The target was an HTH iclR-type domain-containing protein from Opitutae, and the sequence used may represent just one domain of it.

Target sequence: MEIKCSSDRVEASAPALERGLRLLQLLEGHSSMSLDQISRQLETPKASTLRLLATLEQMGIVRKIPEKRYQALFRLQPLQSPIERFRDSLKARMTMLVASTDCTVEWYEPTCDGMQLIHQTNPETELCVQARPGFLRDWHTELEAVICVGHAFASQAPPLKKSQHYTANGILCPIDREEIQKRIRHAKSQQTAYDLPFNSNGVRRFAAAAFDPDDLSFLGVLAVAEVYHFSRANEPEFIIQSLTQTLKQ

The site combined helical surface with neighbouring loops and a little strand. The binder was a nanobody of 123 residues.

Starting nanobody: QVQLQESGGGLVQAGGSLRLSCTASGRTDRIRYMGWFRQAPGKDREFVAAILPEEGLTDNAGSVKGRFTISRDNAKNTVYLQMNSLKPEDTAVYYCAAKLRPRSYYEPRRFYWGQGTQVTVSS

Every effect on binding described here came from calculations on modelled structures, and none was measured in a laboratory. Residues are numbered sequentially along each chain, without an antibody numbering scheme. A script chose the swaps, and each design was compared with the parent sequence, meaning the best one up to that point.

## Design 1: A50F and K99Y

A50F in CDR2 and K99Y in CDR3 together made a far poorer predicted binder. In the parent sequence, the nanobody's Ala50 just grazed the target's Met96. Its Lys99 lay against target Ser100, hydrogen-bonded to that residue's backbone and formed a salt bridge with Asp102. The variant could not be placed reliably on the target. Crowding by phenylalanine and loss of the lysine's charge were both plausible causes, and the pair could not separate them.

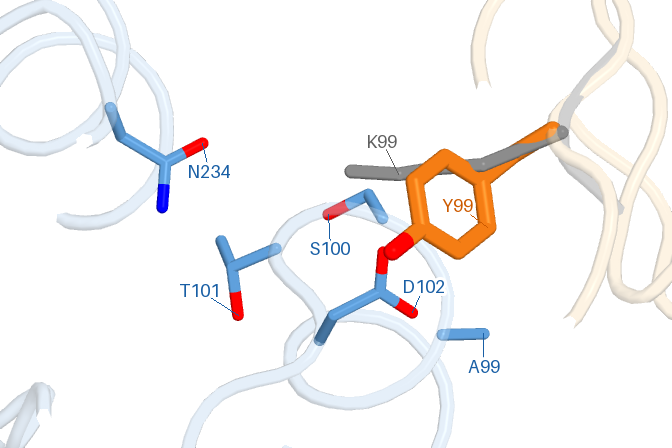
K99Y laid onto the parent's pose near target Ser100 and Asp102, with the old side chain gray, the new one orange and target residues blue. Throughout, dashed lines are the polar contacts of just the one model drawn; some don't hold up in repeat predictions, and the text doesn't count them.

## Design 2: L52Y and Y106F

With L52Y in CDR2 and Y106F in CDR3, predicted affinity decreased sharply. The nanobody's Leu52 had rested on Thr95, Met96 and Ala99 of a target helix, while its Tyr106 only brushed target Glu126, Leu127 and Arg232. No trustworthy complex emerged. A rigid ring may have fitted badly against the helix, although the hydroxyl lost at position 106 could also have mattered.

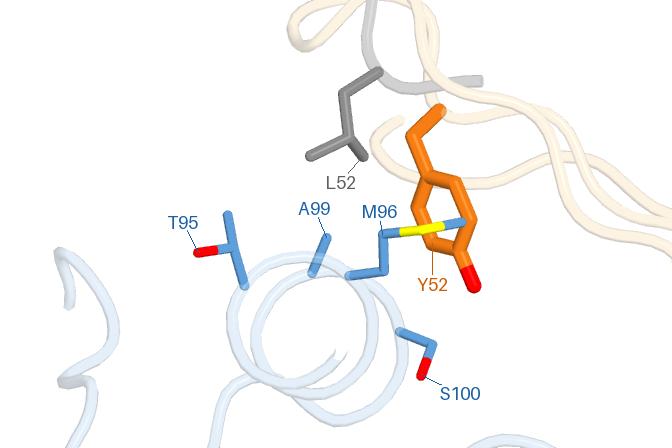
L52Y beside target Thr95, Met96, Ala99 and Ser100.

## Design 3: F111M

The CDR3 swap F111M weakened the modelled interaction. The nanobody's Phe111 had packed against the target's Phe238, which methionine scarcely reached. Both side chains are hydrophobic, so the broad, flat shape of the ring was probably what suited this aromatic partner.

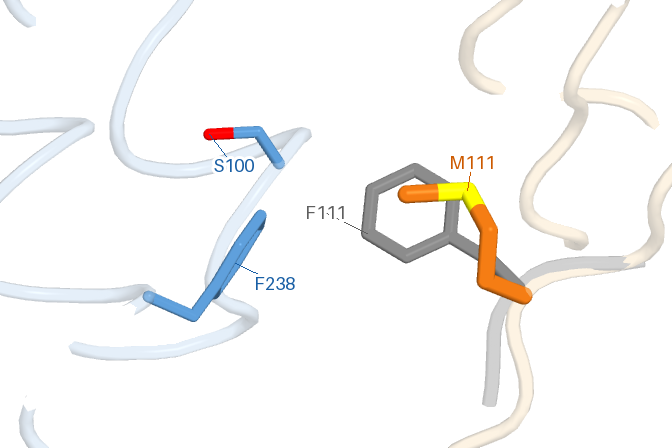
F111M with target Ser100 and Phe238.

## Design 4: L52M

L52M gave a poorer predicted binder. Methionine covered the same target residues as leucine, Thr95, Met96 and Ala99, and the nanobody's Leu57 even gained contact with Met96. The contacts therefore did not explain the loss. Perhaps compact, branched leucine fitted the helix more snugly than a flexible chain.

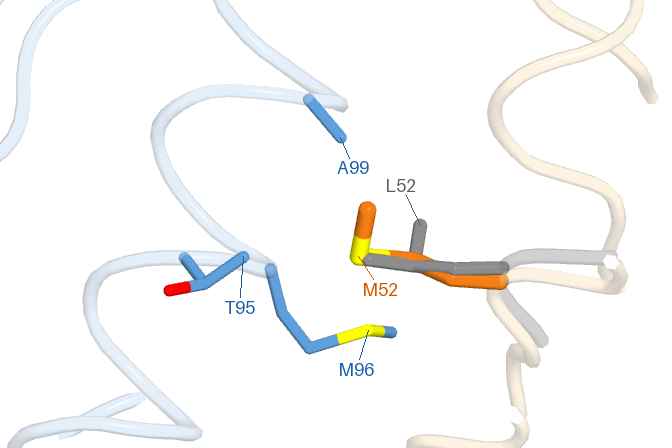
L52M against target Thr95, Met96 and Ala99.

## Design 5: R109H

Predicted affinity was essentially unchanged by R109H in CDR3. Arginine had packed on the target's Asp102, formed a salt bridge with Glu226 and hydrogen-bonded to the backbone of Arg232. Histidine gave up the salt bridge but hydrogen-bonded to Asp102, Arg232, Asn234 and the backbone of Thr101. Elsewhere, nanobody Leu57 and Tyr106 gained packing, while its Asn60 lost a backbone hydrogen bond to target Gln245.

One polar arrangement apparently served about as well as the other, and the parent sequence was retained.

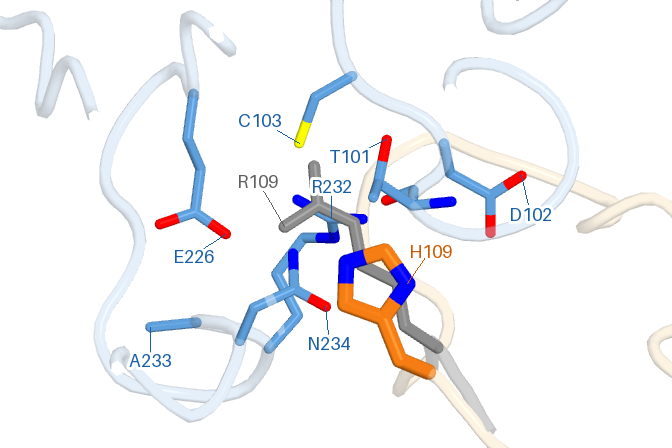
R109H among target residues including Asp102, Glu226, Arg232 and Asn234.

## Design 6: L52F

The modelled interaction became much weaker with L52F, and no dependable pose was found. Here the loss of leucine's fit against target Thr95, Met96 and Ala99 came without a second swap. Since methionine had also fallen short, hydrophobicity alone seemed insufficient, and a ring was probably too bulky. That could also account for the tyrosine result in design 2.

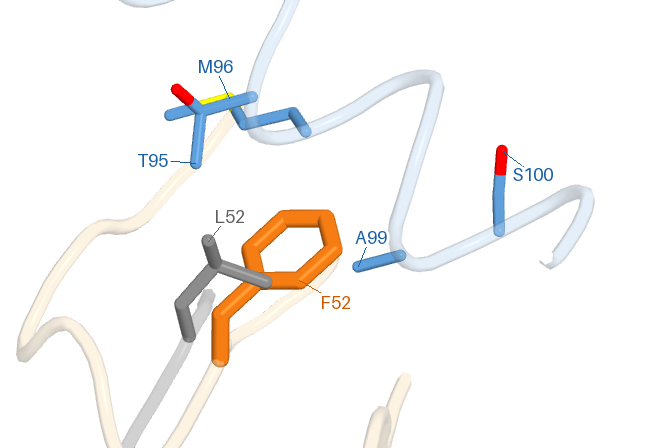
L52F beside target Thr95, Met96, Ala99 and Ser100.

## Design 7: L57I and R109N

Predicted affinity increased with L57I in CDR2 and R109N in CDR3. Leucine had touched the target's Ala92 and Thr95, whereas isoleucine touched only Ala92. Asparagine kept the hydrogen bond to the backbone of target Arg232 and packed against that residue, but gave up arginine's contacts with Asp102 and Glu226. The nanobody's Ala50 settled onto target Met96, and its Lys99 lost the salt bridge to Asp102.

These exchanges offered no clear explanation. Taking a positive charge away from target Arg232 may have helped, but neither swap could be credited alone. Both went forward in the new parent sequence.

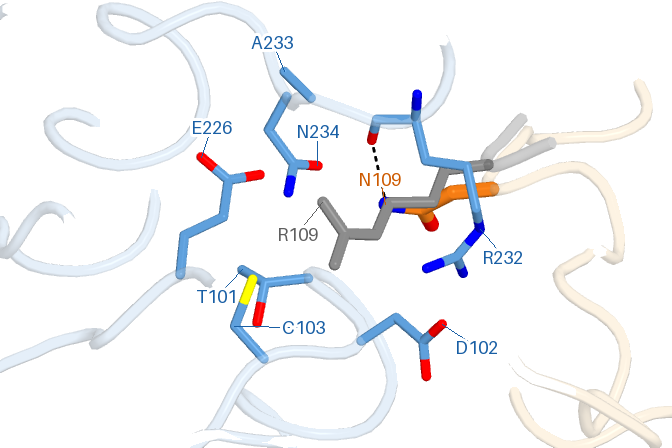
R109N near target Asp102, Glu226 and Arg232.

## Design 8: Y33L and Y105P

Y33L in CDR1 with Y105P in CDR3 left the modelled interaction about as strong as before. Leucine preserved tyrosine's packing on target Met96, Ala99 and Ser100. The nanobody's Tyr105 had packed on target Leu127 and His229, bonded to the backbone of Tyr228, and used its own backbone to bond with Glu126 and Arg232. Proline kept only the Leu127 packing and the Arg232 bond.

Nearby polar contacts rearranged, and nanobody Lys99 regained its salt bridge with target Asp102, which may have offset the losses. Neither swap was kept.

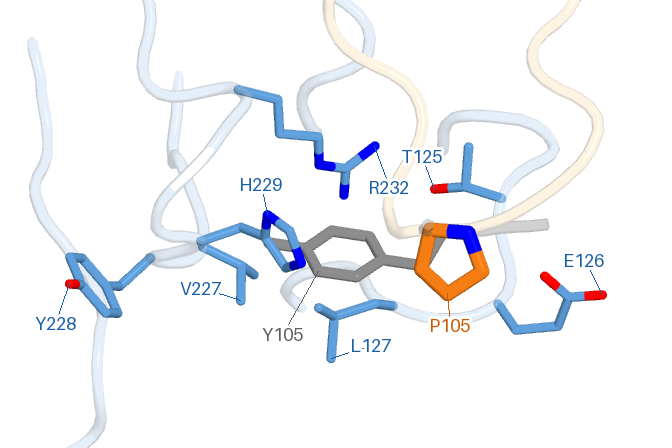
Y105P with target residues including Glu126, Leu127, His229 and Arg232.

## Design 9: R32M and Y105H

Combining R32M in CDR1 with Y105H produced a much poorer predicted binder, with no convincing pose. The nanobody's Arg32 had leaned on target Ala99, and its Tyr105 had engaged the loops around Leu127 and His229. Proline had been tolerated at position 105 in different company, so tyrosine did not appear indispensable. Either the more polar histidine or the loss of arginine could have been responsible.

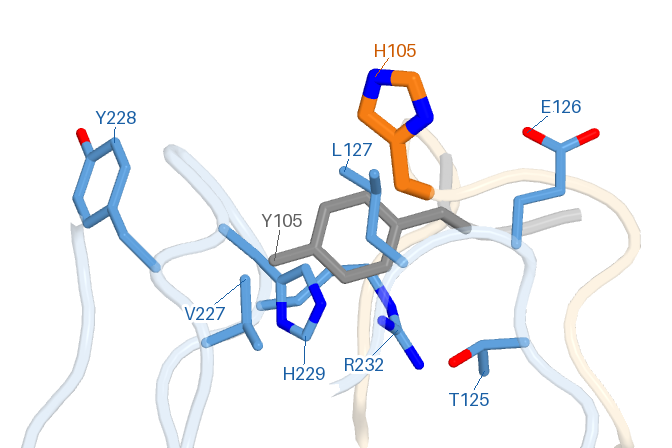
Y105H near target Glu126, Leu127, His229 and Arg232.

## Design 10: A50V

A50V alone caused a large decrease in predicted affinity. The nanobody's Ala50 sat directly against the target's Met96, and with valine the complex could no longer be modelled with confidence. There was probably little room beyond a methyl group, a reading that also fitted the phenylalanine in design 1.

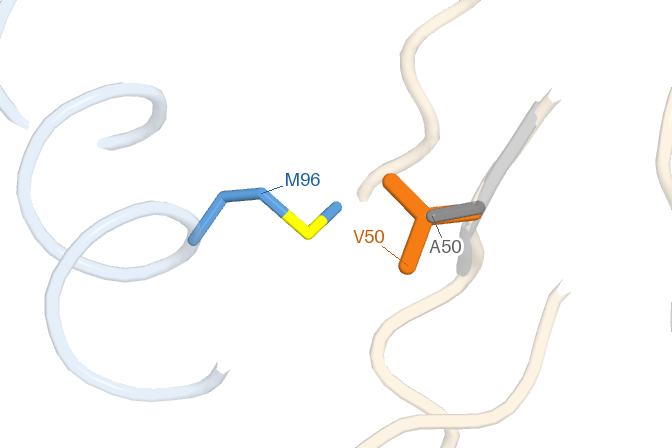
A50V laid onto the parent's pose beside target Met96.

## Design 11: E107K

The charge reversal E107K in CDR3 strengthened the modelled interaction. Glutamate had hydrogen-bonded through its backbone to the target's Arg232, while lysine made no lasting target contact. The visible gains lay elsewhere: nanobody Lys99 recovered its salt bridge with target Asp102, and nanobody Asn109 left Arg232 to pack against and hydrogen-bond with Asp102.

The benefit seemed indirect. A more positive CDR3 may have suited a surface carrying Asp102, Glu124 and Glu126, or the loop may have settled differently. E107K joined the parent sequence.

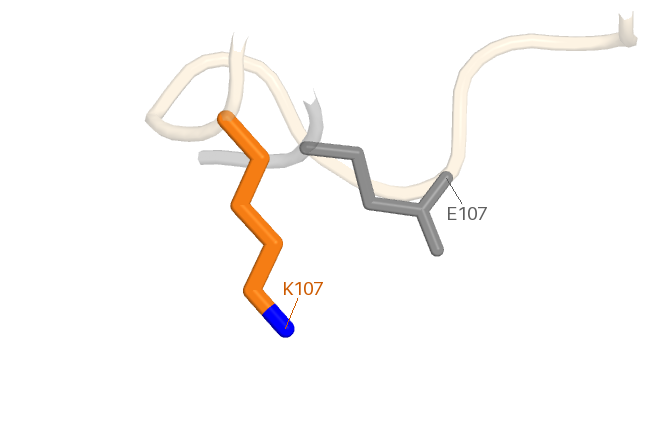
E107K, with no target residue close enough to be drawn.

## Design 12: D59G

D59G in CDR2 yielded a better predicted binder. In the current parent sequence, aspartate formed a salt bridge with target Arg93 and a hydrogen bond with Gln245. Glycine lost both and only skimmed Met96 and Gln249. The nanobody's Tyr106 gained packing on target Glu126, but its Tyr33 lost contact with Met96 and its Asn60 lost the bond to Gln245.

The contacts did not readily explain the gain. Removing the side chain may have eased crowding or avoided the cost of stripping water from a charge. The swap was carried forward.

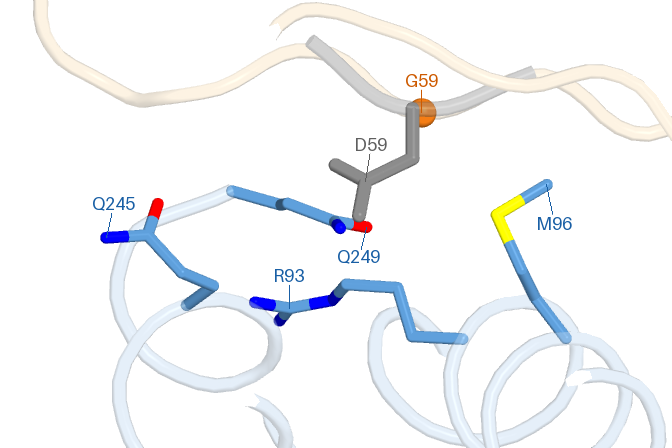
D59G with target Arg93, Met96, Gln245 and Gln249.

## Design 13: P102R and F111L

Predicted affinity decreased greatly with the CDR3 swaps P102R and F111L. Arginine kept proline's packing on target Asp102 and Thr125 and added a salt bridge to Asp102, but nanobody Lys99 lost its own bridge to that residue. Leucine failed to maintain phenylalanine's contacts with target Ser100 and Phe238. Nanobody Ser104 and Tyr106 also let go of target Glu126, although some new contacts formed, including a backbone bond to it from nanobody Arg103.

Losing the ring echoed design 3, while losing proline may have loosened the loop. Their shares of the damage remained unknown.

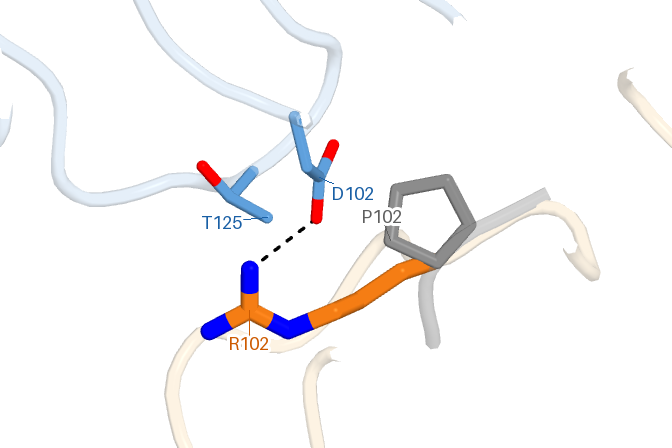
P102R beside target Asp102 and Thr125.

## Design 14: K99Y and F111Y

K99Y together with F111Y made the modelled interaction far weaker, leaving no credible pose. The first swap removed the lysine that engaged target Ser100 and Asp102, and the second added a hydroxyl to the ring lying on Ser100 and Phe238. Both designs containing K99Y had now fared badly, which suggested that the lysine mattered, though each carried another potentially harmful swap.

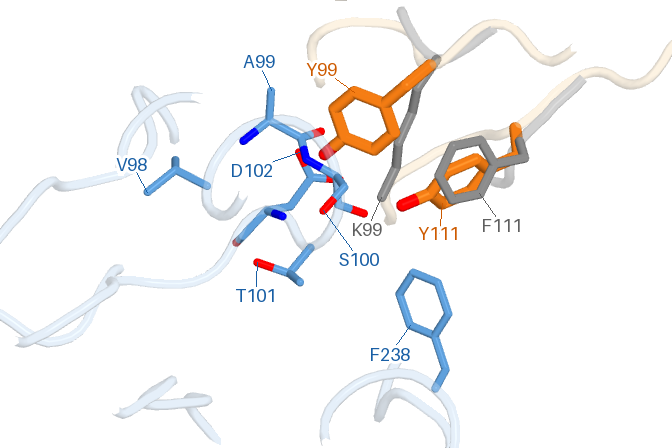
F111Y and K99Y laid onto the parent's pose near target Ser100, Asp102 and Phe238.

## Design 15: G59Y and P102I

The pair G59Y and P102I was a far poorer predicted binder. Where glycine had hardly touched the target, tyrosine packed on Arg93, Met96, Gln245, Thr246 and Gln249 and hydrogen-bonded to the backbones of Gln245 and Thr246. Isoleucine kept proline's contact with target Thr125 but lost Asp102.

As in design 13, nanobody Ser104 and Tyr106 released target Glu126 while nanobody Arg103 bonded to its backbone. This recurrence hinted that proline shaped CDR3, although tyrosine's bulk could also have hurt. A richer set of contacts had not meant stronger predicted binding.

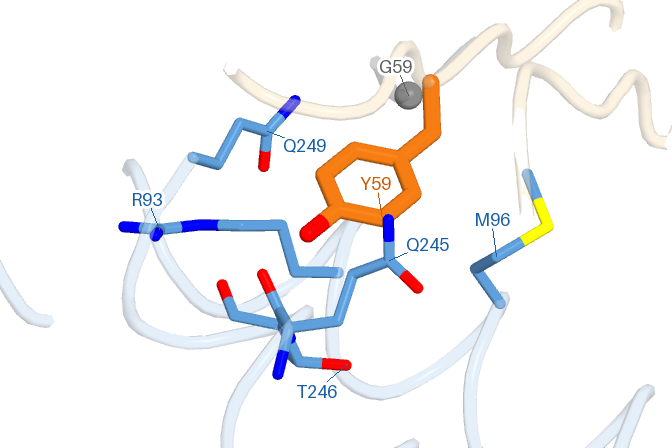
G59Y among target Arg93, Met96, Gln245, Thr246 and Gln249.

## Design 16: L52K and Y106K

A steep decrease in predicted affinity followed L52K and Y106K, and the pose became uncertain. The nanobody's Leu52 had covered the uncharged patch of target Thr95, Met96 and Ala99, while its Tyr106 now packed on Glu126, Leu127 and His229. Lysine plausibly suited the helix patch poorly, but the loss of aromatic packing at position 106 may have contributed too.

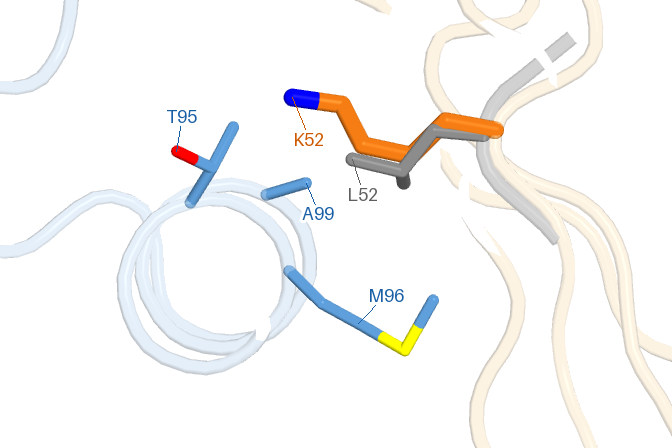
L52K laid onto the parent's pose against target Thr95, Met96 and Ala99.

## Design 17: R32L

R32L weakened the modelled interaction. Leucine packed on the target's Ala99 just as arginine had, and nanobody Tyr33 regained contact with target Met96, so the contacts left the decline unexplained. Arginine's charge or length may have been useful, which would also be consistent with the methionine in design 9.

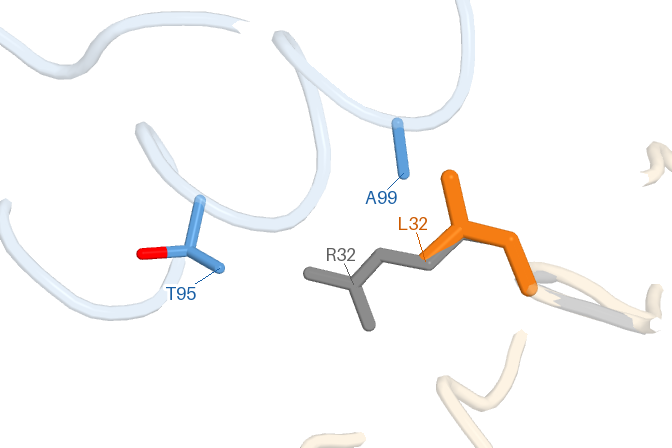
R32L near target Thr95 and Ala99.

## The resulting nanobody and what the target wants

The best sequence overall was design 12, carrying L57I, D59G, E107K and R109N. It was a far better predicted binder than the starting nanobody, and its interface was modelled with confidence.

Final nanobody: QVQLQESGGGLVQAGGSLRLSCTASGRTDRIRYMGWFRQAPGKDREFVAAILPEEGITGNAGSVKGRFTISRDNAKNTVYLQMNSLKPEDTAVYYCAAKLRPRSYYKPNRFYWGQGTQVTVSS

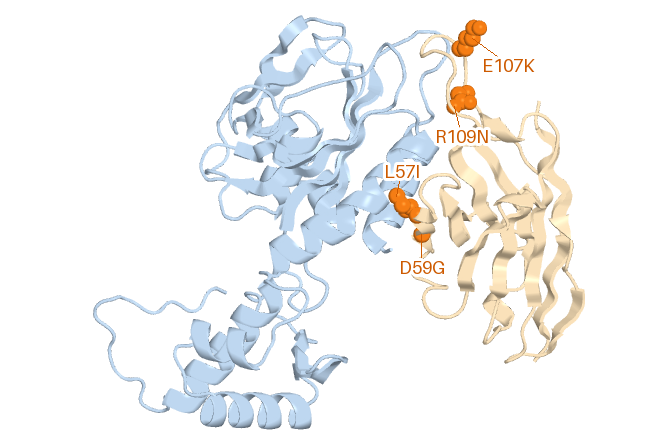
The whole final complex, with the target pale blue, the binder pale orange and the side chains that differ from the start shown as orange spheres.

Against the target helix running from Ala92 to Ser100, the predictions favored closely fitting nonpolar side chains on the nanobody: a small alanine at 50 and leucine at 52, accompanied by isoleucine at 57. They also preferred arginine to leucine at 32 and glycine to aspartate at 59.

In CDR3, they favored phenylalanine at 111 against target Phe238, and positive or polar groups facing the acidic loops. Nanobody Lys99 and Asn109 met target Asp102, nanobody Arg101 paired with Glu124, and nanobody Ser104 bonded to Glu126, while lysine at 107 helped without a steady contact. The nanobody's Pro102 and Lys99 looked worth keeping, though each was changed only in paired swaps. Its Tyr105 and Tyr106 covered target Leu127, but positions 33, 105 and 109 showed some tolerance for alternatives.

The predictions argued against enlarging position 50, replacing the leucine at 52 and removing the ring at 111. They also gave no reason to pursue extra contacts or salt bridges for their own sake, since fit appeared to matter more.